User: How does this antibody Fv sit on its target, the uncharacterized Escherichia coli protein YhhH?

Target: MSAEFMVICKKILFRNCVIVSLFVFTYNTWAQCNNNIKIMRKYESEGKYTVRNLVKNKAIALELAEIYVKNRYGQDAAEEEKPYEITELTTSWVVEGTIHSDQIAGGVFIIEIGKNDGRILNFGHGK

Starting design: VH: QVQLVQSGAEVKKPGASVKVSCKASGYLSVYDVINWMRQAPGQGLEWMGWIKVLRRKPTYADKFQGRVTFTLDTSISTAYMELSRLRSDDTAVYYCARDPMRYGTEDDEAIWGQGTLVTVSS VL: DVVMTQSPLSLPVTLGQPASISCRSSQSLVKGYGVNLLHWYLQKPGQSPQLLIYEASNRASGVPDRFSGSGSGTDFTLKISRVEAEDVGVYYCMQARYFPVTFGQGTKLEIK

Co-folded model of the target and the binder:
């Protein structure tokens, strides 16, 4: 929800409000536009509610990775690719499945998880 | 445009070692995997192993374990393959190939170097 | 090791006609959730191999839609709907499920 949406809403306000002085109908239009602005401000406020440092350490990142891998690739894949390897980057954790040289060669997962809020920055598997 | 440029052809005697370089035209991503393959004259492709950029962690095919070493110098975007105790049946074209570790995108995930001929003759 | 068997090994084709290449694996290449770790490469004369199809059926970036892949488990097929002169070369299937990674023997496609 960007500044362009705000510009569009402001244009609708001006167009409908120009007719306000002549008709009772225009009061209801003004109320609808005002309610739409309040809804948009709510979404902006929710966007400003930013979680910081939720994924504080490797242990939390590994638990999140397992949850995400189970959900996307299922429990068998999540278990088969253990133990997981984890690398700390500046703003994220990168977690990988492992290859067991005697049985499984490719297709292990890789996921990058944001340190602040646990969001998925990248998620896939090797070819 | 060439994205992986390998070092030139080499002629070696049995028992020697060879080190092939593979330079990427851009920076190696932490998501990149550098594979090494070879192709003997008139033969098919053989996978030798890979090295992951993220942890600089090599994995070697069992056939080459103990004779091959994969390394990276990320400051110059270059991967290396060193094969020791060369035999005449190691004569082949050696290839590096870059493969991203991310989920497959529509963009060219596997880009191969031009190949390096290594000839082992007594 | 997983053995990858291609058929035919030599494939002469008339320009504009379809072509089909078979690849059979000695073990199932299905990883959980139906993902097939089977890829197709083309090695044009004097060039390095290039990726055509990944995970059995997905075209790599820049690959024309006349190329298609299909199959699951142990049996896979690469199809070219209309062969062009630039399609000449050796086609390899590759499995990446089991260590070590292995290739088929190659199928040499030639224009008659």
């Amino acid at each position: 929800m960007s500044a362009e949406f705000m510009v569009i809403c402001k244009k609708i306000l001006f167009r409908n409000c120009v007719i306000v002085s002549l008709f009772v109908f225009t009061y209801n239009t003004w109320a609808q536009c005002n309610n739409n602005i309040k809804i948009m401000r709510k979404y902006e406020s929710e966007g400003k509610y930013t979680v910081r440092n939720l994924v504080k350490n490797k242990a939390i990142a590994l638990e999140l990775a397992e949850i995400y891998v189970k959900n996307r690739y299922g429990q068998d894949a999540a278990e088969e690719e253990k133990p997981y390897e984890i690398t700390e980057l500046t703003t994220s954790w990168v977690v990988e499945g492992t290859i067991h040289s005697d049985q499984i060669a490719g297709g292990v997962f890789i996921i990058e998880i944001g340190k602040n809020d646990g969001r998925i920055l990248n998620f896939g598997h090797g070819k | 445009q060439v994205q992986l440029v390998q070092s030139g052809a080499e002629v070696k005697k049995p028992g020697a070692s060879v080190k092939v370089s593979c330079k990427a035209s851009g920076y190696l991503s932490v998501y990149d995997v550098i594979n090494w393959m070879r192709q003997a004259p008139g033969q098919g492709l053989e996978w030798m192993g890979w090295i992951k950029v993220l942890r600089r962690k090599p994995t070697y095919a069992d056939k080459f374990q103990g004779r091959v070493t994969f390394t990276l110098d990320t400051s110059i975007s270059t991967a290396y393959m060193e094969l020791s105790r060369l035999r005449s049946d190691d004569t082949a074209v050696y290839y590096c190939a870059r493969d991203p570790m991310r989920y497959g995108t529509e963009d060219d995930e596997a880009i191969w170097g031009q190949g390096t001929l290594v000839t082992v003759s007594s | 090791d997983v053995v990858m068997t291609q058929s035919p090994l030599s494939l002469p084709v008339t320009l504009g006609q379809p072509a089909s290449i078979s690849c059979r694996s000695s073990q199932s290449l299905v990883k959980g959730y139906g993902v097939n770790l089977l890829h197709w490469y083309l090695q044009k004369p004097g060039q390095s191999p290039q990726l055509l199809i990944y995970e059995a059926s997905n075209r790599a970036s820049g690959v024309p839609d006349r190329f298609s892949g299909s199959g699951s488990g142990t049996d896979f097929t690469l199809k070219i709907s209309r062969v062009e002169a630039e399609d000449v070369g050796v086609y390899y299937c590759m499995q990446a499920r089991y260590f070590p990674v292995t290739f088929g023997q190659g199928t040499k496609l030639e224009i008659k």

Model: All structures and outcomes here come from computational prediction, not measurement. Numbering is sequential along each chain, and heavy and light mark the antibody's residues.

Heavy Tyr31, Leu54 and Met101 lie against the target's strands, while heavy Lys52, Arg55 and Lys57 pair with target Glu85 or Glu96. Light CDR-L3 meets the target loop around Ala105, and CDR-L1 reaches a helical patch.

User: Predict how heavy Arg102Phe affects complex formation.

Model: Complex formation is predicted to be favoured, making this the running best. In CDR-H3, arginine only grazes target Gly124 and His125, whereas phenylalanine rests against Ile110, Asn122, Phe123 and Gly124. A flat, nonpolar ring probably suits this strand surface better than a flexible, charged chain.

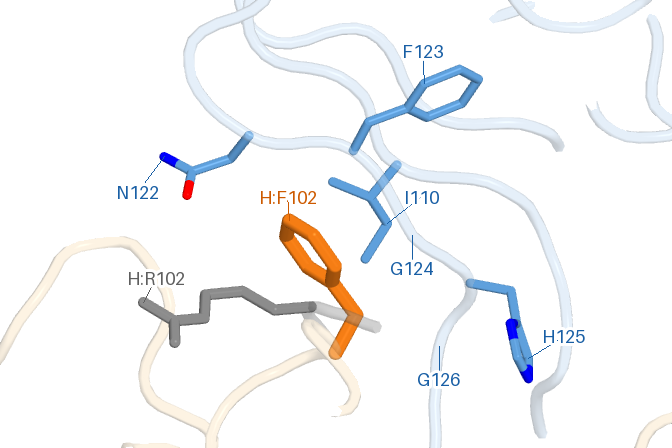
Heavy Arg102Phe, old side chain gray and new orange, with target Ile110 and Asn122 to Gly126 in blue. Each close-up shows one of several predicted models, with close polar atoms joined by dashes; the description keeps to bonds found in a majority of the models.

User: Does heavy Asp108Glu impair binding?

Model: Yes, predicted binding is impaired, so aspartate stays. Neither side chain holds a steady target contact. The pose shifts and heavy Met101 leaves target Ile110, but local contacts do not explain why.

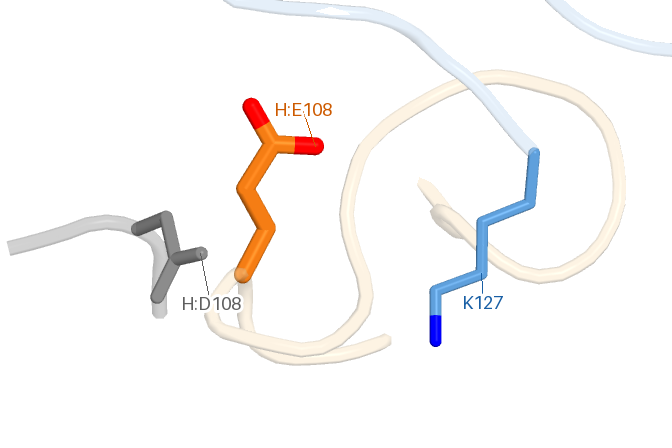
Heavy Asp108Glu with target Lys127.

User: Would swapping the running best for the light Phe99Leu variant improve our hit?

Model: No, it is a lateral change in the predictions and is not adopted. Both CDR-L3 residues cover target Gln103 to Ala105 and share a backbone hydrogen bond with Gln103, so the ring appears dispensable.

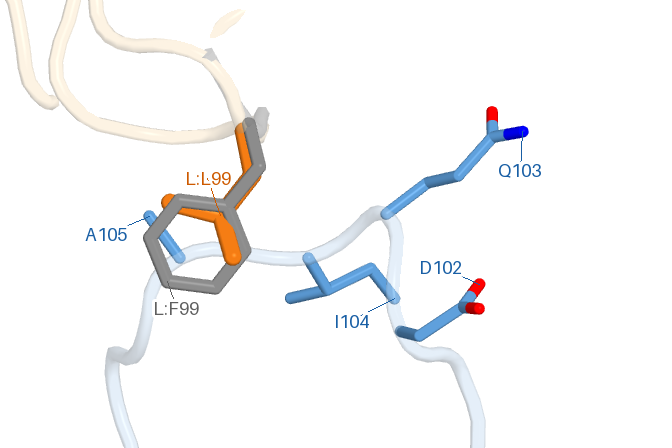
Light Phe99Leu with target Asp102 to Ala105, the old binder overlaid on the new pose.

User: Determine whether heavy Tyr31His and Trp50Asp with light Arg97Phe retain, exceed or fall short of the running best's binding.

Model: Predicted binding falls far short, and the variant is dropped. Beforehand, heavy Tyr31 hydrogen-bonds to target Glu112 and Asn122, while heavy Trp50 and light Arg97 meet target Ala105. Afterwards, the antibody cannot be placed reliably. Trading a large ring for an acid may be costly, but no edit is isolated.

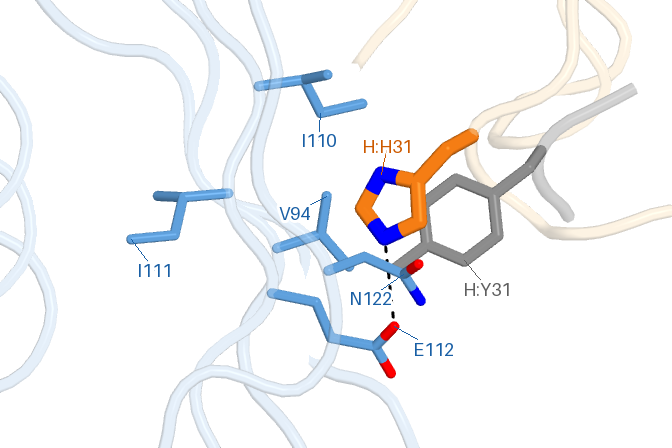
Heavy Tyr31His with target Val94, Ile110, Glu112 and Asn122.

User: Compared with the running best, does heavy Tyr31Phe with light Arg97His and Phe99Leu bind better?

Model: No, modelled binding is on a par, so nothing carries forward. Lacking a hydroxyl, heavy Phe31 gives up the hydrogen bonds but lies against target Ile110 and Asn122. Both light positions keep their backbone bonds despite a shifted pose.

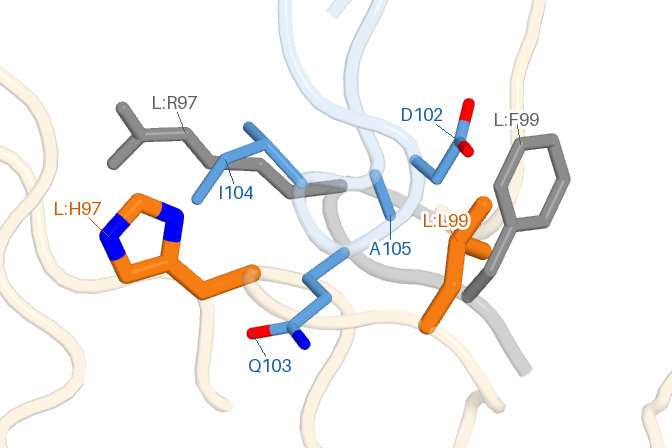
Light Phe99Leu and Arg97His with target Asp102 to Ala105.

User: Heavy Tyr103Asn with light Arg97Phe and Phe99Trp: keep or toss?

Model: Either; predicted binding is about the same, and the running best stays. Heavy Asn103 makes a backbone bond to target His125, where tyrosine has no stable contact. The backbone bonds of light 97 and 99 each slip one residue, to target Ile104 and Asp102, suggesting that this loop accommodates bulkier partners.

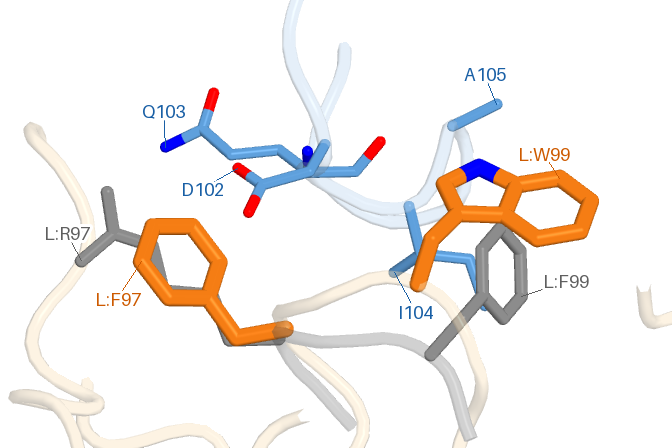
Light Phe99Trp and Arg97Phe with target Asp102 to Ala105.

User: Predict how heavy Arg55Ser and Phe102Ser with light Arg97Val affect complex formation.

Model: It is predicted to be disfavoured, so none is kept. Heavy Ser55 loses arginine's bonds to target Glu85 and Thr87, and heavy Ser102 abandons the patch around target Ile110. Light Val97 keeps its backbone bond. The short serines are plausible causes, though their effects cannot be separated.

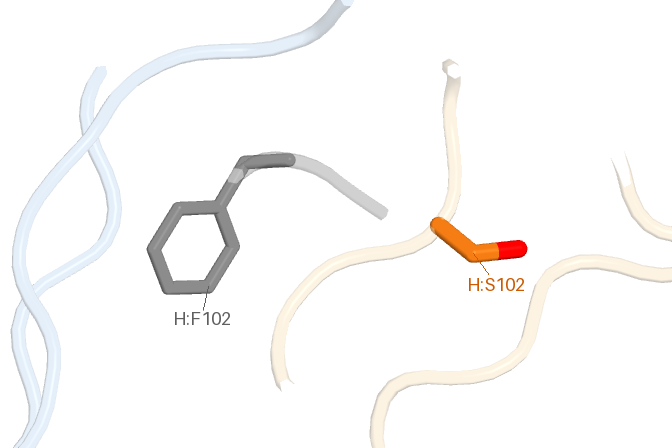
Heavy Phe102Ser, the old binder overlaid on the new pose, with no target residue near enough to draw.

User: Does heavy Arg55Leu impair binding?

Model: Yes, predicted binding is severely impaired, so arginine stays. From CDR-H2, it forms a salt bridge with target Glu85 and a hydrogen bond with Thr87. Leucine's side chain can make neither, and no dependable pose emerges. This acidic patch probably prefers a polar, positive partner.

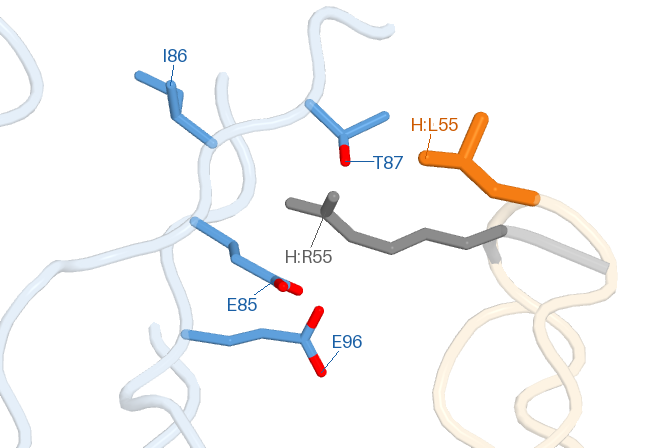
Heavy Arg55Leu with target Glu85, Ile86, Thr87 and Glu96.

User: Would switching to light Phe99Val improve our hit?

Model: No, it is a predicted setback and is discarded. Valine keeps the backbone bond to target Gln103 but loses contact with Ile104. Phenylalanine, leucine and tryptophan all reach that residue, so valine may be too short.

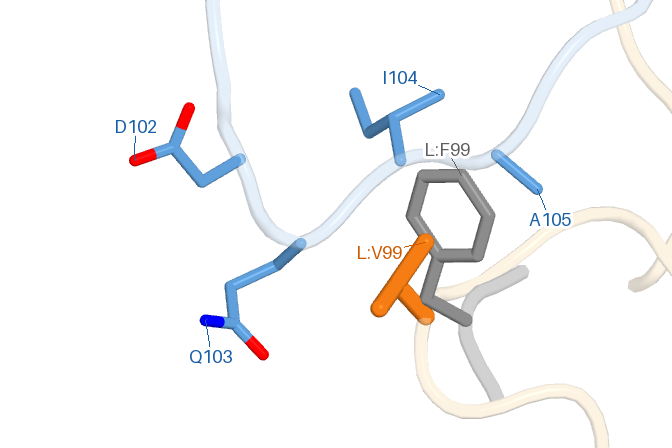
Light Phe99Val with target Asp102 to Ala105.

User: Determine whether light Arg97Leu retains, exceeds or falls short of the running best's binding.

Model: It is expected to retain it, and is not adopted. Both residues bond to target Ala105 through the backbone, which probably explains why the side chain matters little.

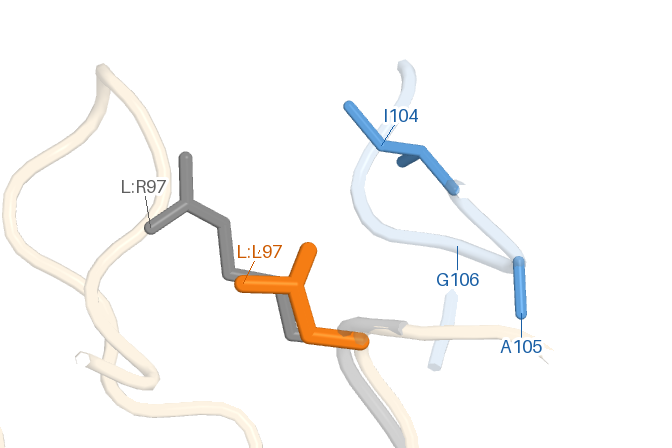
Light Arg97Leu with target Ile104, Ala105 and Gly106.

User: Against the running best, do light Lys31Glu, Ala96Glu and Val101Leu together improve binding?

Model: Yes, predicted binding improves greatly, and all three enter the running best. Light Ala96 only brushes the target, whereas Glu96 forms a salt bridge with target Lys127. Light Glu31 lies against target Gly107 as lysine does, and light Leu101 just reaches target Ala105, where valine has no steady contact. The new charge pair is a likely contributor, but is not tested alone.

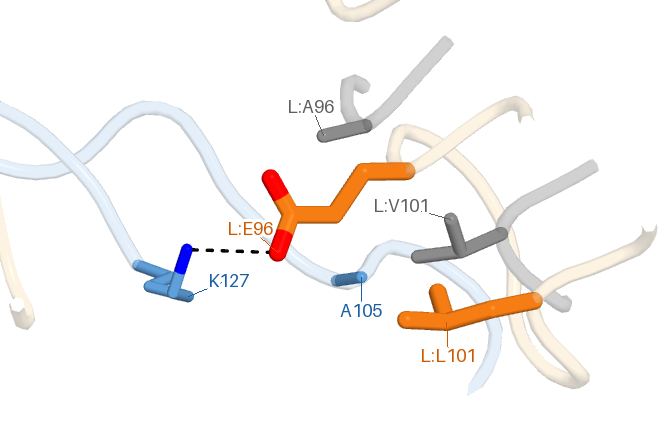
Light Ala96Glu and Val101Leu with target Ala105 and Lys127.

User: Light Glu96Asp: keep or toss?

Model: Either; computed binding is essentially unaffected, and glutamate stays. The shorter aspartate loses the packing against target Lys127 but keeps the salt bridge, suggesting that charge matters more than length.

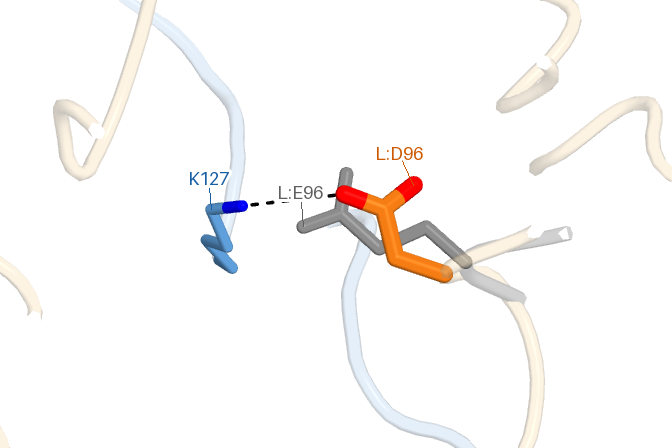
Light Glu96Asp with target Lys127.

User: Predict how heavy Asp99Glu affects complex formation.

Model: It is predicted to leave it about the same, so aspartate stays. Glutamate turns a glancing contact with target Lys127 into packing and a salt bridge. That lysine already has an acidic partner in light Glu96, so another may add little.

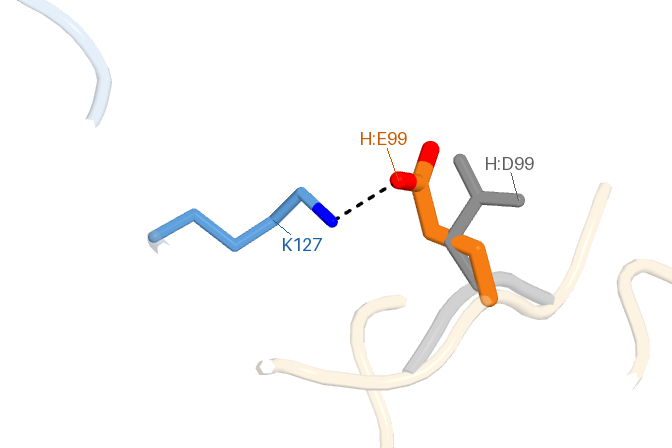
Heavy Asp99Glu with target Lys127.

User: Does heavy Pro100Asn impair binding?

Model: No, it slightly improves predicted binding and joins the running best. Proline skims target Lys127, while asparagine makes a backbone hydrogen bond to it. Heavy Tyr103 also gains a backbone bond with target His125. Removing proline's constraint may let CDR-H3 settle along the target's end.

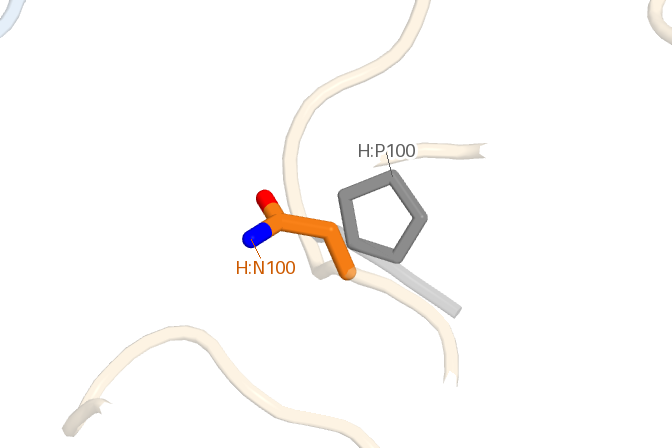
Heavy Pro100Asn, with no target residue near enough to draw.

User: Would the variant with heavy Met101Leu, Phe102Leu and Tyr103Trp improve our hit?

Model: No, it is a slight predicted setback and is set aside. Heavy Leu101 and Trp103 keep their predecessors' contacts, adding packing against target Lys127 and Gly107 respectively. Heavy Leu102 holds target Ile110 and Gly124 but loses Asn122 and Phe123. That smaller footprint might explain the dip, though the edits are not separated.

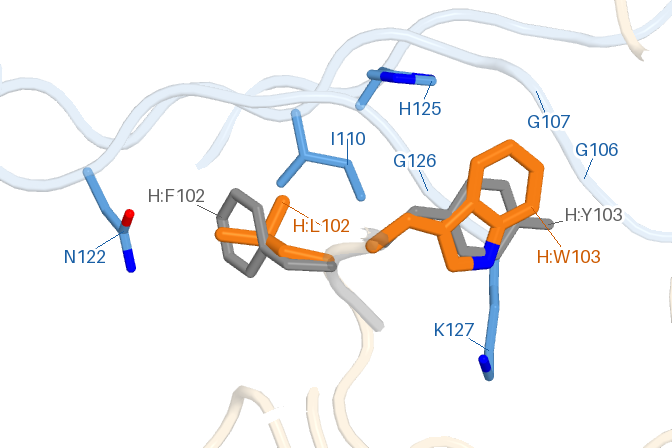
Heavy Tyr103Trp and Phe102Leu with target Gly106, Gly107, Ile110, Asn122 and His125 to Lys127.

User: Determine whether light Glu31Asp retains, exceeds or falls short of the running best's binding.

Model: It is predicted to retain it, and glutamate stays. Packing against target Gly107 gives way to faint contact with Gly107 and His125, so that packing seems to contribute little.

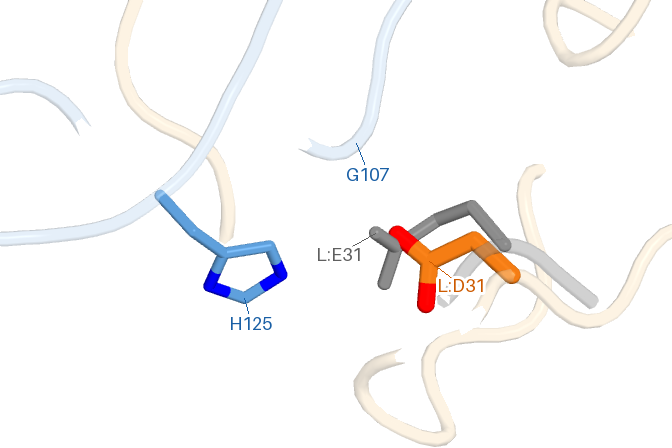
Light Glu31Asp with target Gly107 and His125.

User: Compared with the running best, does heavy Val30Phe bind better?

Model: No, expected binding is on a par, so valine remains. Both CDR-H1 side chains rest on target Leu89, and the larger ring finds no additional partner.

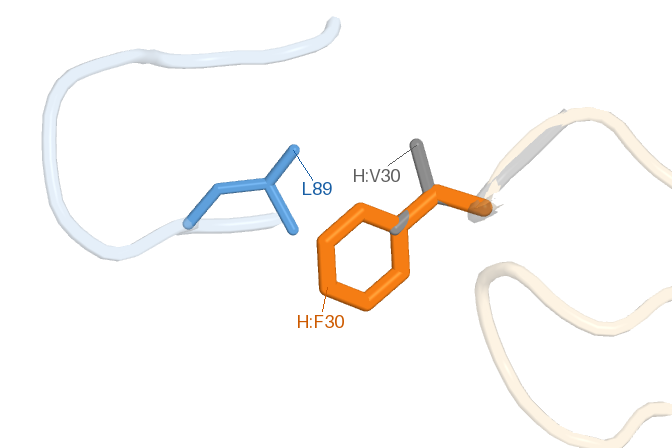
Heavy Val30Phe with target Leu89.

User: Heavy Asp108Tyr with light Gly32Lys and Leu37Val: keep or toss?

Model: Either; predicted binding hardly changes, and the running best stands. Heavy Tyr108 forfeits the salt bridge that aspartate now makes with target Lys127. Light Lys32 pairs with target Glu80 and Glu81, where glycine has no steady contact, and light 37 has none before or after. Gain and loss may cancel.

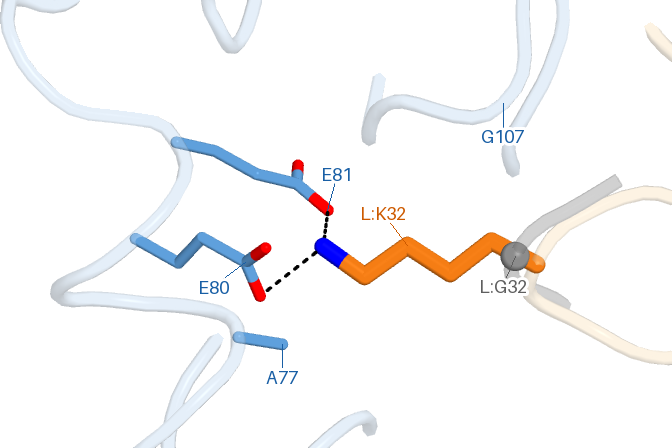
Light Gly32Lys with target Ala77, Glu80, Glu81 and Gly107.

User: Which design is best overall, and what does this target want?

Model: The best carries heavy Arg102Phe and Pro100Asn with light Lys31Glu, Ala96Glu and Val101Leu. Its predicted binding is far better than the start's, and its interface is modelled confidently.

Final design: VH: QVQLVQSGAEVKKPGASVKVSCKASGYLSVYDVINWMRQAPGQGLEWMGWIKVLRRKPTYADKFQGRVTFTLDTSISTAYMELSRLRSDDTAVYYCARDNMFYGTEDDEAIWGQGTLVTVSS VL: DVVMTQSPLSLPVTLGQPASISCRSSQSLVEGYGVNLLHWYLQKPGQSPQLLIYEASNRASGVPDRFSGSGSGTDFTLKISRVEAEDVGVYYCMQERYFPLTFGQGTKLEIK

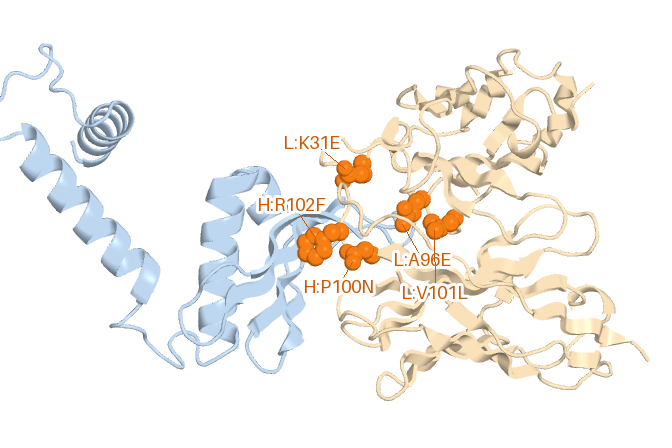
The final complex, target pale blue and binder pale orange, with side chains that differ from the start as orange spheres.

The predictions favour phenylalanine at heavy 102, covering the target strands around Ile110 and Gly124, and arginine at heavy 55, beside target Glu85 and Glu96. They favour an acidic pocket for target Lys127, formed here by light Glu96 with heavy Asp99 and Asp108. Either acid serves at light 96 or heavy 99, and asparagine slightly outdoes proline at heavy 100. Along the target loop from Gln103 to Ala105, light 99 wants a hydrophobic side chain at least as large as leucine, while light 97 works through its backbone and tolerates variety.

The predictions argue against leucine at heavy 55, valine at light 99 and glutamate at heavy 108. They also disfavour the combinations that shrink heavy 102 or pair heavy Tyr31His with Trp50Asp. Extra bulk or another salt bridge does not by itself ensure better predicted binding.